# A nanobody against a bacterial transcriptional repressor

The starting design is a nanobody modelled against a bacterial transcriptional repressor protein, possibly a single domain of it. All structures and changes in binding described here are computed, and none has been confirmed by measurement.

Target sequence: MGSPWGARVTLSVDSTPTFARRLKQARLHTGLSQKELGIRAGLDPHVASPRINQYERGKHEPKLETAERLAQALGIPAALLYTDDDLLAKLLLRWGSLSKQQKRELVKLIESTSEK

Starting nanobody: QVKLQESGGGLVQPGGSLRLSCASSVPILNNTRMGWYRQAPGKQRELVAGITGRGNTNYADSVKGRFTISRDDAKNTVFLQMNSLTTEDTAVYYCNARIYRLFDSDDYWGQGTQVTVSS

The predicted pose of the binder on its target:
Amino acid sequence: MGSPWGARVTLSVDSTPTFARRLKQARLHTGLSQKELGIRAGLDPHVASPRINQYERGKHEPKLETAERLAQALGIPAALLYTDDDLLAKLLLRWGSLSKQQKRELVKLIESTSEK
Amino acid sequence: QVKLQESGGGLVQPGGSLRLSCASSVPILNNTRMGWYRQAPGKQRELVAGITGRGNTNYADSVKGRFTISRDDAKNTVFLQMNSLTTEDTAVYYCNARIYRLFDSDDYWGQGTQVTVSS
Repeated sequence: MGSPWGARVTLSVDSTPTFARRLKQARLHTGLSQKELGIRAGLDPHVASPRINQYERGKHEPKLETAERLAQALGIPAALLYTDDDLLAKLLLRWGSLSKQQKRELVKLIESTSEK
Repeated sequence: QVKLQESGGGLVQPGGSLRLSCASSVPILNNTRMGWYRQAPGKQRELVAGITGRGNTNYADSVKGRFTISRDDAKNTVFLQMNSLTTEDTAVYYCNARIYRLFDSDDYWGQGTQVTVSS
């Protein structure tokens, strides 16, 4: 496990797989270790840490079923792990906390300003 | 804004002990990593010890077995117990808090406390 006090990293959108970047961001935000996250997501404890490390390094991306368990363990929508745009990711994270009226007004605003 | 206040530094003889404290103006949450760094004259600041909001610790090789990081959540305080001190431990010790927000992170630093190990 690397030091949690490593250098601040600004990720480029053209070099890091979206899943890997979002997984690490969400894990660090929760404070879970790679092992703790893997165990909560249902991975065998003996391989949890190295498997999460491979996901965060972009070496492998898990099947959707495992990705959903990772998202649940992290308390985020699974879609966030696949969303490269920061603004959309922020919207996804906050969507559930919006009132029905706020959601309706947001959609109305979007429809009034953009055409397909 | 997070404010950090170190205390407990001072002059100590080789082989002695000191306990540093870092009081945080905010609770230490799961997304918060607290750390102690040190900087000797003419050297780069280096990590000494860290503790995550969930209690996982790590140490620089040069201090393993001699230093222990711990926390008291009721007081929002992190401690560094330093035993078996040598002159090589002489430095200014800084408390750091790194907060991992979902889309960025912020670092906060204390003003530092001097530790001098001398006969």

Numbering is sequential along each chain and follows no antibody scheme. The binder's CDR1, CDR2 and framework residue L47 gather around the target's W5, while binder R54 reaches target T30, G31 and L32. In CDR3, Y100 lies on target L28, and L102 and F103 cover helical residues including A26, A89 and L93. Binder D107 forms a salt bridge with target R8. Each candidate is made from, and compared with, the best design so far, called the template.

1. For this binder, N to D at position 31 with R to Q at position 101 is predicted to hinder binding severely. In the template, CDR1's N31 rests on target H29, which CDR3's R101 only grazes. The candidate has no reliable pose. Both swaps make the binder more negative near H29, but their effects cannot be separated.

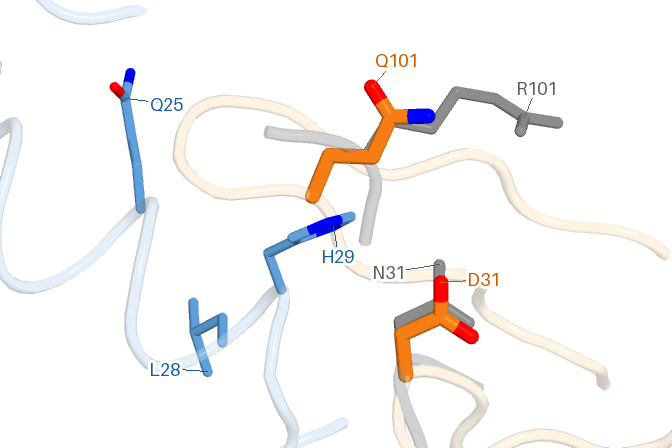
The swaps at 31 and 101, overlaid on the earlier pose near target Q25, L28 and H29, with old side chains gray, new ones orange and target residues blue. In every panel, a dashed line is a polar contact in that particular model; the description keeps to bonds found in a majority of the models.

2. N to M at position 58 with Y to Q at position 100 gives a far worse binder in the model. CDR2's N58 lies against target W5, while Y100 covers L28 and makes hydrogen bonds to the P4 backbone and, through its own backbone, to H29. No dependable pose remains. Losing the aromatic ring may matter, though either swap could be responsible.

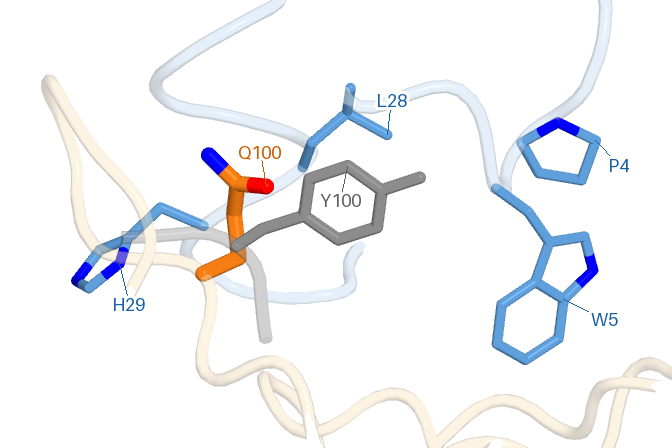
Y to Q at position 100, with target P4, W5, L28 and H29.

3. With L to V at position 102, the binder is predicted to fall far below the template. The leucine touches target A26, H29 and L93, whereas the valine candidate cannot be placed with confidence. Valine is shorter and branches next to the backbone, so it probably cannot reach across this helical patch.

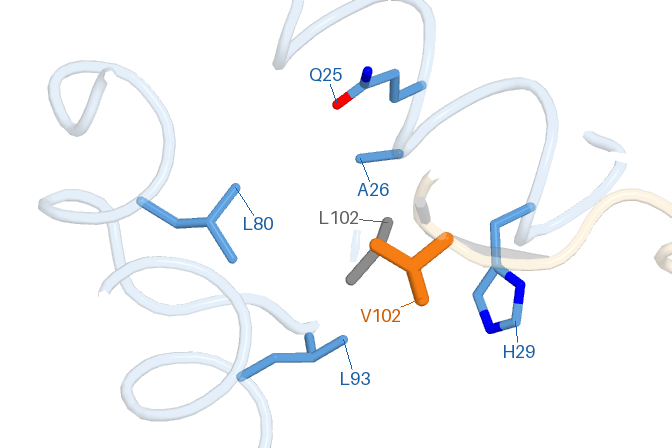
L to V at position 102, with target Q25, A26, H29, L80 and L93.

4. It would seem that Y to I at position 100 leaves predicted affinity much lower. No convincing pose replaces the one in which tyrosine meets target P4, L28 and H29. Isoleucine has neither the flat ring nor the hydroxyl, which suggests that hydrophobicity alone is not enough here.

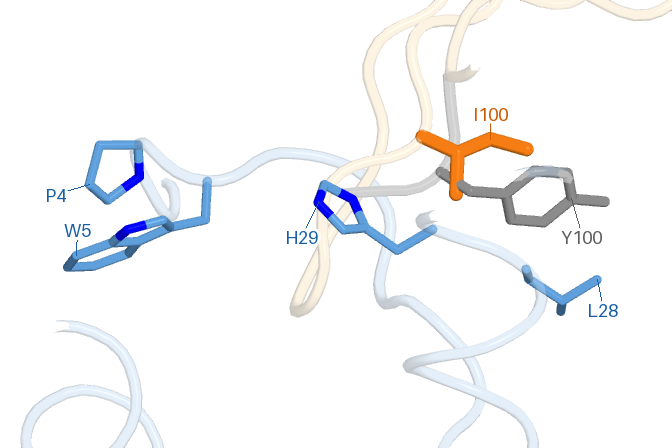
Y to I at position 100, with target P4, W5, L28 and H29.

5. D to Y at position 106, in CDR3, is predicted to help binding. The aspartate hardly meets target R8, but the tyrosine lies against M1, G2, A7 and R8, plausibly giving this loop a broad surface to settle on. The pose shifts: binder R98, Y100 and F103 gain target V9, L11 and L93 respectively, while binder R33 and N58 leave W5. This candidate becomes the template.

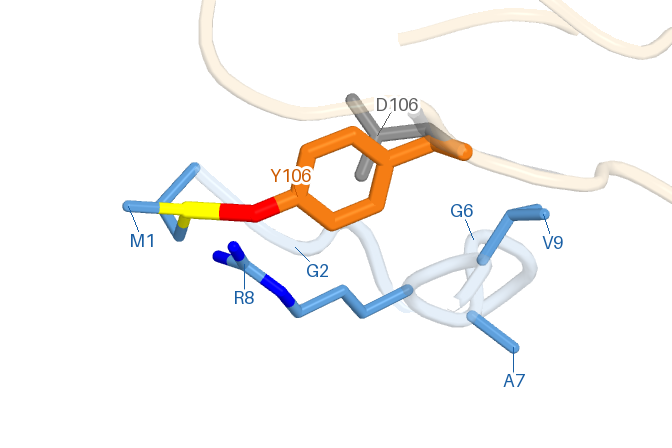
D to Y at position 106, with the old binder overlaid on the new pose beside target M1, G2 and G6 through V9.

6. L to S at position 102 with Y to A at position 108 makes a much poorer predicted binder. In the template, L102 covers target A26, H29 and L93, and Y108, at the end of CDR3, rests on W5 and G6. The candidate finds no reliable pose. Both swaps remove nonpolar surface, and either could account for this.

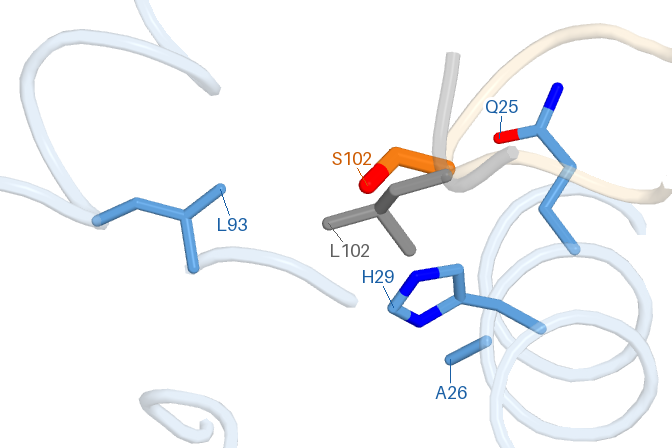
L to S at position 102, overlaid on the earlier pose near target Q25, A26, H29 and L93.

7. Given D to Y at position 107, the binder underperforms the template in the calculation. In the shifted pose, D107 shares a backbone hydrogen bond with target A7 and lies against V9. Tyrosine only brushes G6, A7 and V9, and binder R98 loses V9 too. The ring may be too bulky to let the backbones meet.

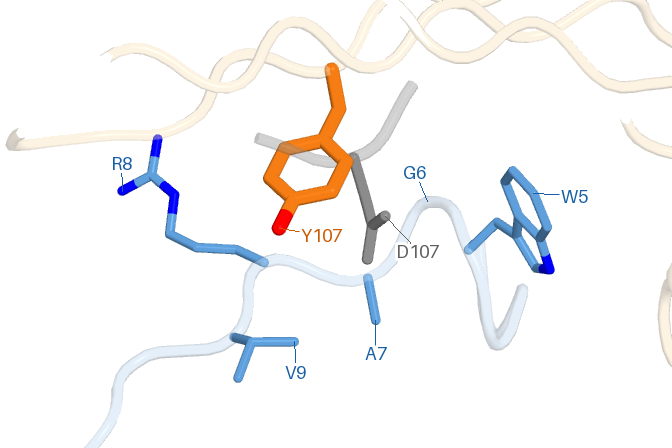
D to Y at position 107, with target W5 through V9.

8. It appears that T to L at position 52 raises predicted affinity. This CDR2 threonine has no lasting contact in the template, whereas leucine reaches target S33. Binder N56 also meets S33, R54 adds a backbone hydrogen bond with target G31, and F103 gains R22. The longer side chain probably helps seat CDR2 on this loop. The swap joins the template.

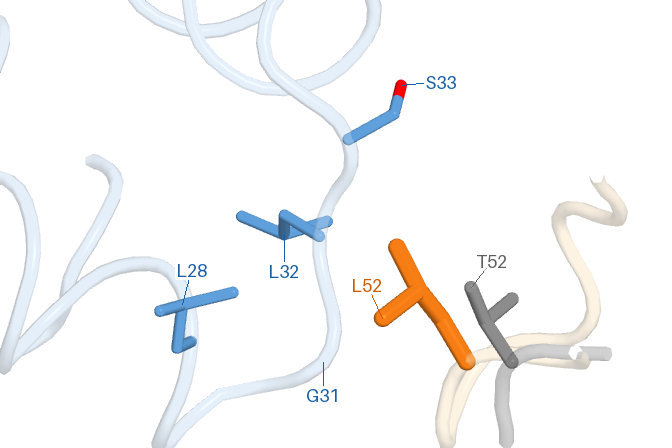
T to L at position 52, with target L28, G31, L32 and S33.

9. For this binder, L to F at position 102 with F to T at position 103 helps modelled binding. Phenylalanine at 102 keeps target A26 and L93, gives up H29, and adds Q25, L80, A89 and K90. Threonine at 103 retains D86 and K90 but releases R22 and A89. The smaller neighbor may make room for the ring among the helices, though neither swap is tested alone. Both are carried forward.

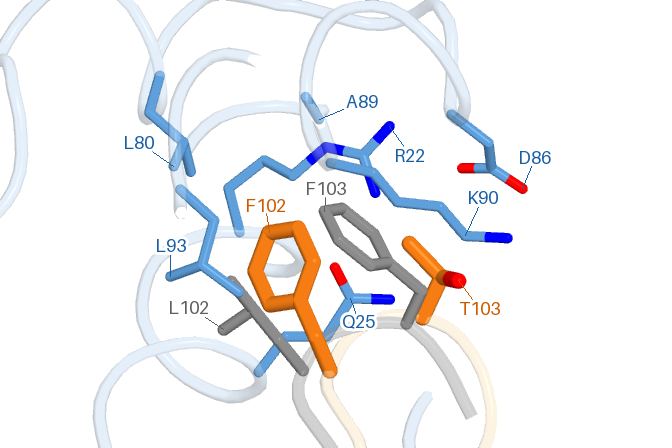
The swaps at 102 and 103, with target R22, Q25, L80, D86, A89, K90 and L93.

10. D to Y at position 104 yields a far worse predicted binder. This CDR3 aspartate forms a salt bridge with target R8, while tyrosine merely leans on it. Binder R98 and D107 also lose V9, suggesting that the charge pair helps hold the neighboring loop in place.

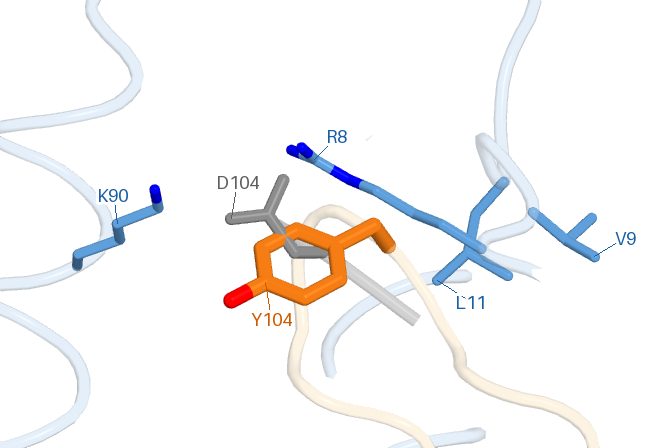
D to Y at position 104, with target R8, V9, L11 and K90.

11. With F to I at position 102, the binder is computed to trail the template by a wide margin. Isoleucine keeps target Q25, A26 and L93, and its backbone gains a hydrogen bond to Q25, but L80, A89 and K90 are lost. Like valine, it branches early and seems to lack the reach this site needs.

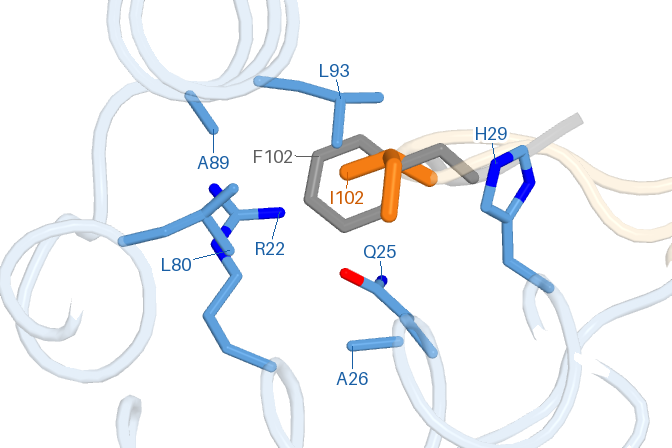
F to I at position 102, with target R22, Q25, A26, H29, L80, A89 and L93.

12. It would seem that Y to H at position 108 lowers predicted affinity. Both rings rest on target W5 and G6, and histidine even adds a hydrogen bond to the W5 backbone. The contacts do not explain the decline, although a smaller, more polar ring may suit the tryptophan less well.

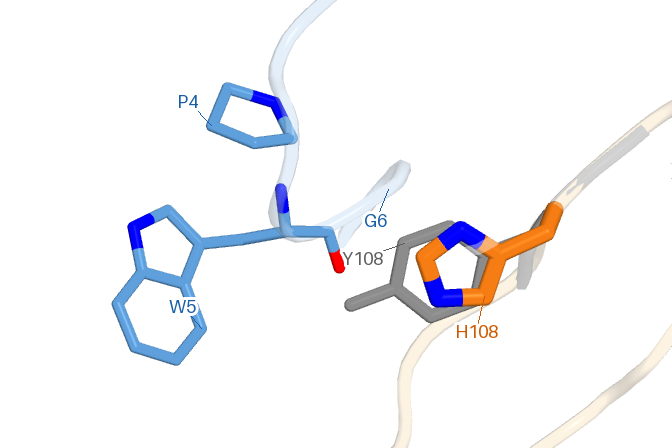
Y to H at position 108, with target P4, W5 and G6.

13. Y to H at position 100 with F to I at position 102 is predicted to hinder binding greatly. Histidine keeps target L28 and the backbone hydrogen bond to H29 but loses L11. Isoleucine holds only K90 and L93 of the phenylalanine's patch. Since the isoleucine swap is very costly alone, histidine's share is uncertain.

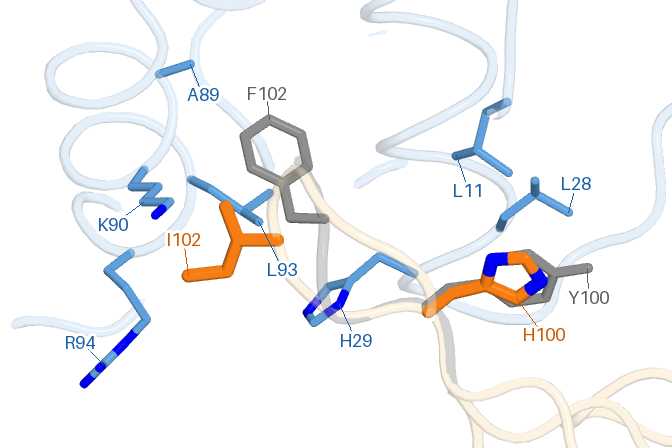
The swaps at 100 and 102, with target L11, L28, H29, A89, K90, L93 and R94.

14. D to Q at position 104 gives a worse binder by prediction. Glutamine still touches target R8 but cannot form the salt bridge. Two uncharged replacements now fall short, pointing to the negative charge as the useful feature.

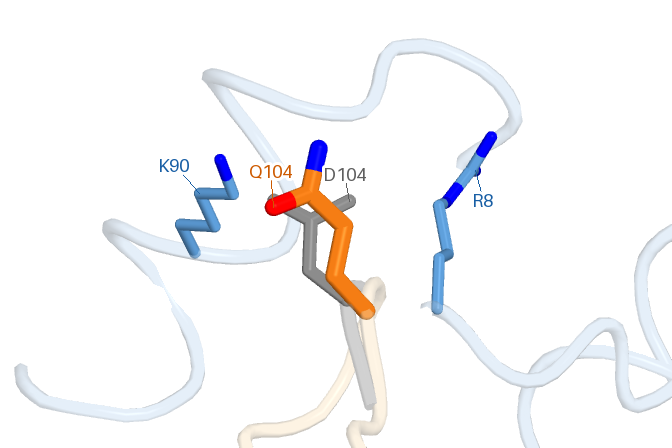
D to Q at position 104, with target R8 and K90.

15. Carrying R to K at position 98 and R to L at position 101, the binder is expected to fare far worse than the template. Lysine loses the arginine's contact with target V9, while position 101 skims H29 as before. Binder L52 moves from target S33 to G31, and R54 loses its hydrogen bonds to T30 and G31, although S105 gains one to the V9 backbone. The disturbance thus extends from CDR3 to CDR2, and cannot be assigned to either swap.

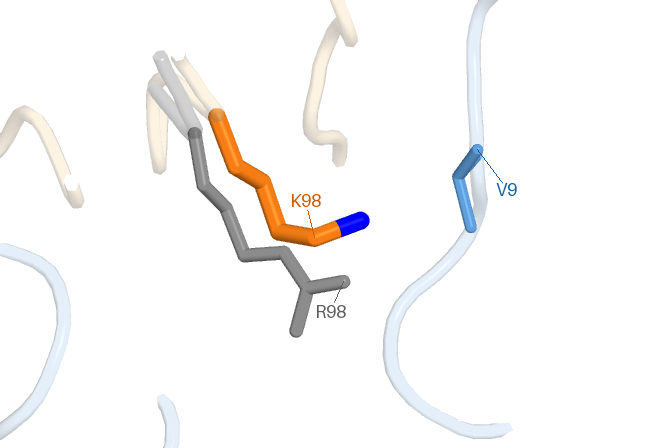
R to K at position 98, with target V9.

16. It appears that S to A at position 105 leaves computed affinity much lower. Alanine preserves this CDR3 residue's backbone hydrogen bond with target V9 and adds contact with L11, so the contacts leave the drop unexplained. The serine hydroxyl might help shape the binder's loop.

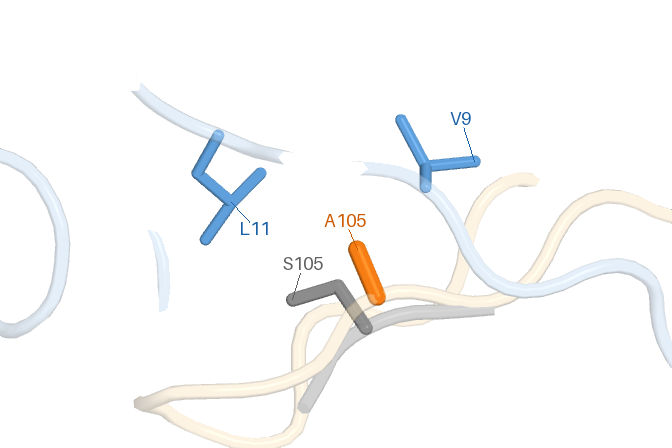
S to A at position 105, with target V9 and L11.

17. For this binder, N to L at position 30 with F to T at position 102 is predicted to hinder binding sharply. CDR1's N30 only skirts target L28 through G31, whereas F102 fills the helical patch. No trustworthy pose emerges. A small, branched threonine fits the pattern of losses at 102, but the leucine may also contribute.

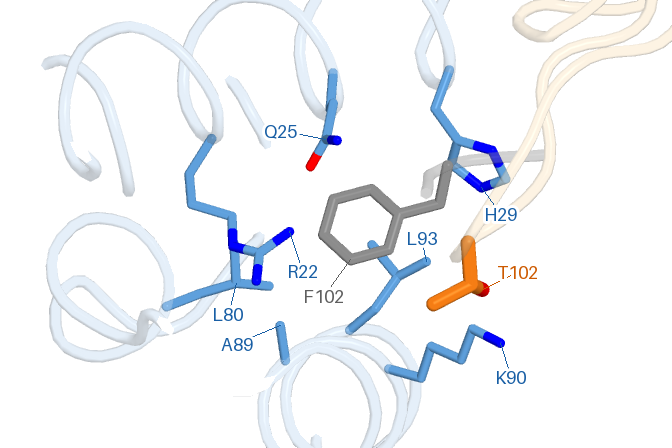
F to T at position 102, overlaid on the earlier pose near target R22, Q25, H29, L80, A89, K90 and L93.

18. S to P at position 105 produces a far weaker binder in the model. Serine pairs its backbone with target V9, while the proline candidate has no settled pose. Proline lacks a backbone NH and restricts the loop's shape, which could disrupt that pairing. Like alanine, it also removes the hydroxyl.

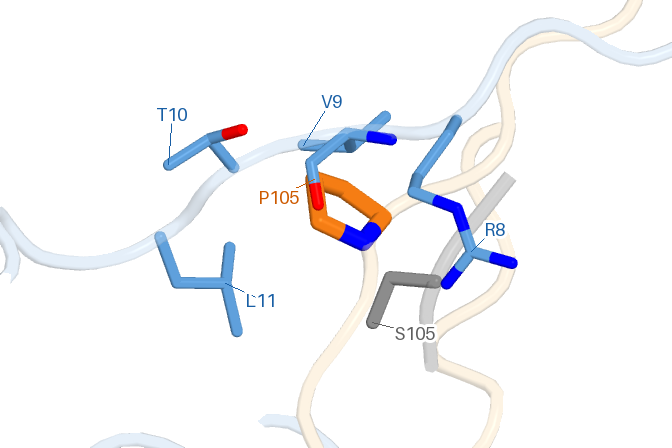
S to P at position 105, overlaid on the earlier pose near target R8 through L11.

The best design overall is candidate 9, which carries T to L at position 52, L to F at position 102, F to T at position 103 and D to Y at position 106. It is predicted to bind far better than the start, with a confidently modelled interface.

Final nanobody: QVKLQESGGGLVQPGGSLRLSCASSVPILNNTRMGWYRQAPGKQRELVAGILGRGNTNYADSVKGRFTISRDDAKNTVFLQMNSLTTEDTAVYYCNARIYRFTDSYDYWGQGTQVTVSS

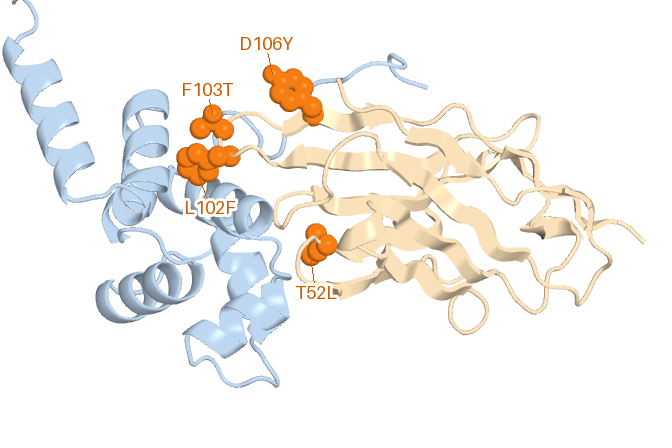
The final complex, with the target pale blue, the binder pale orange and side chains that differ from the start as orange spheres.

The predictions favor a binder whose CDR3 grips both the target's helices and its N-terminal loop. On the helices, they favor a large hydrophobic side chain at binder position 102, best seen as phenylalanine beside T103, and tyrosine at 100 against target L11 and L28. Along the loop, they favor a negative charge at 104 for target R8, tyrosine at 106 on the same arginine, and tyrosine at 108 over W5. Binder S105 and D107 are best kept, pairing their backbones with target V9 and A7. In CDR2, leucine at 52 suits target S33.

The swaps to avoid, by these predictions, are small or early-branching residues at 102, isoleucine at 100, uncharged residues at 104, alanine or proline at 105, a bulky ring at 107 and histidine at 108.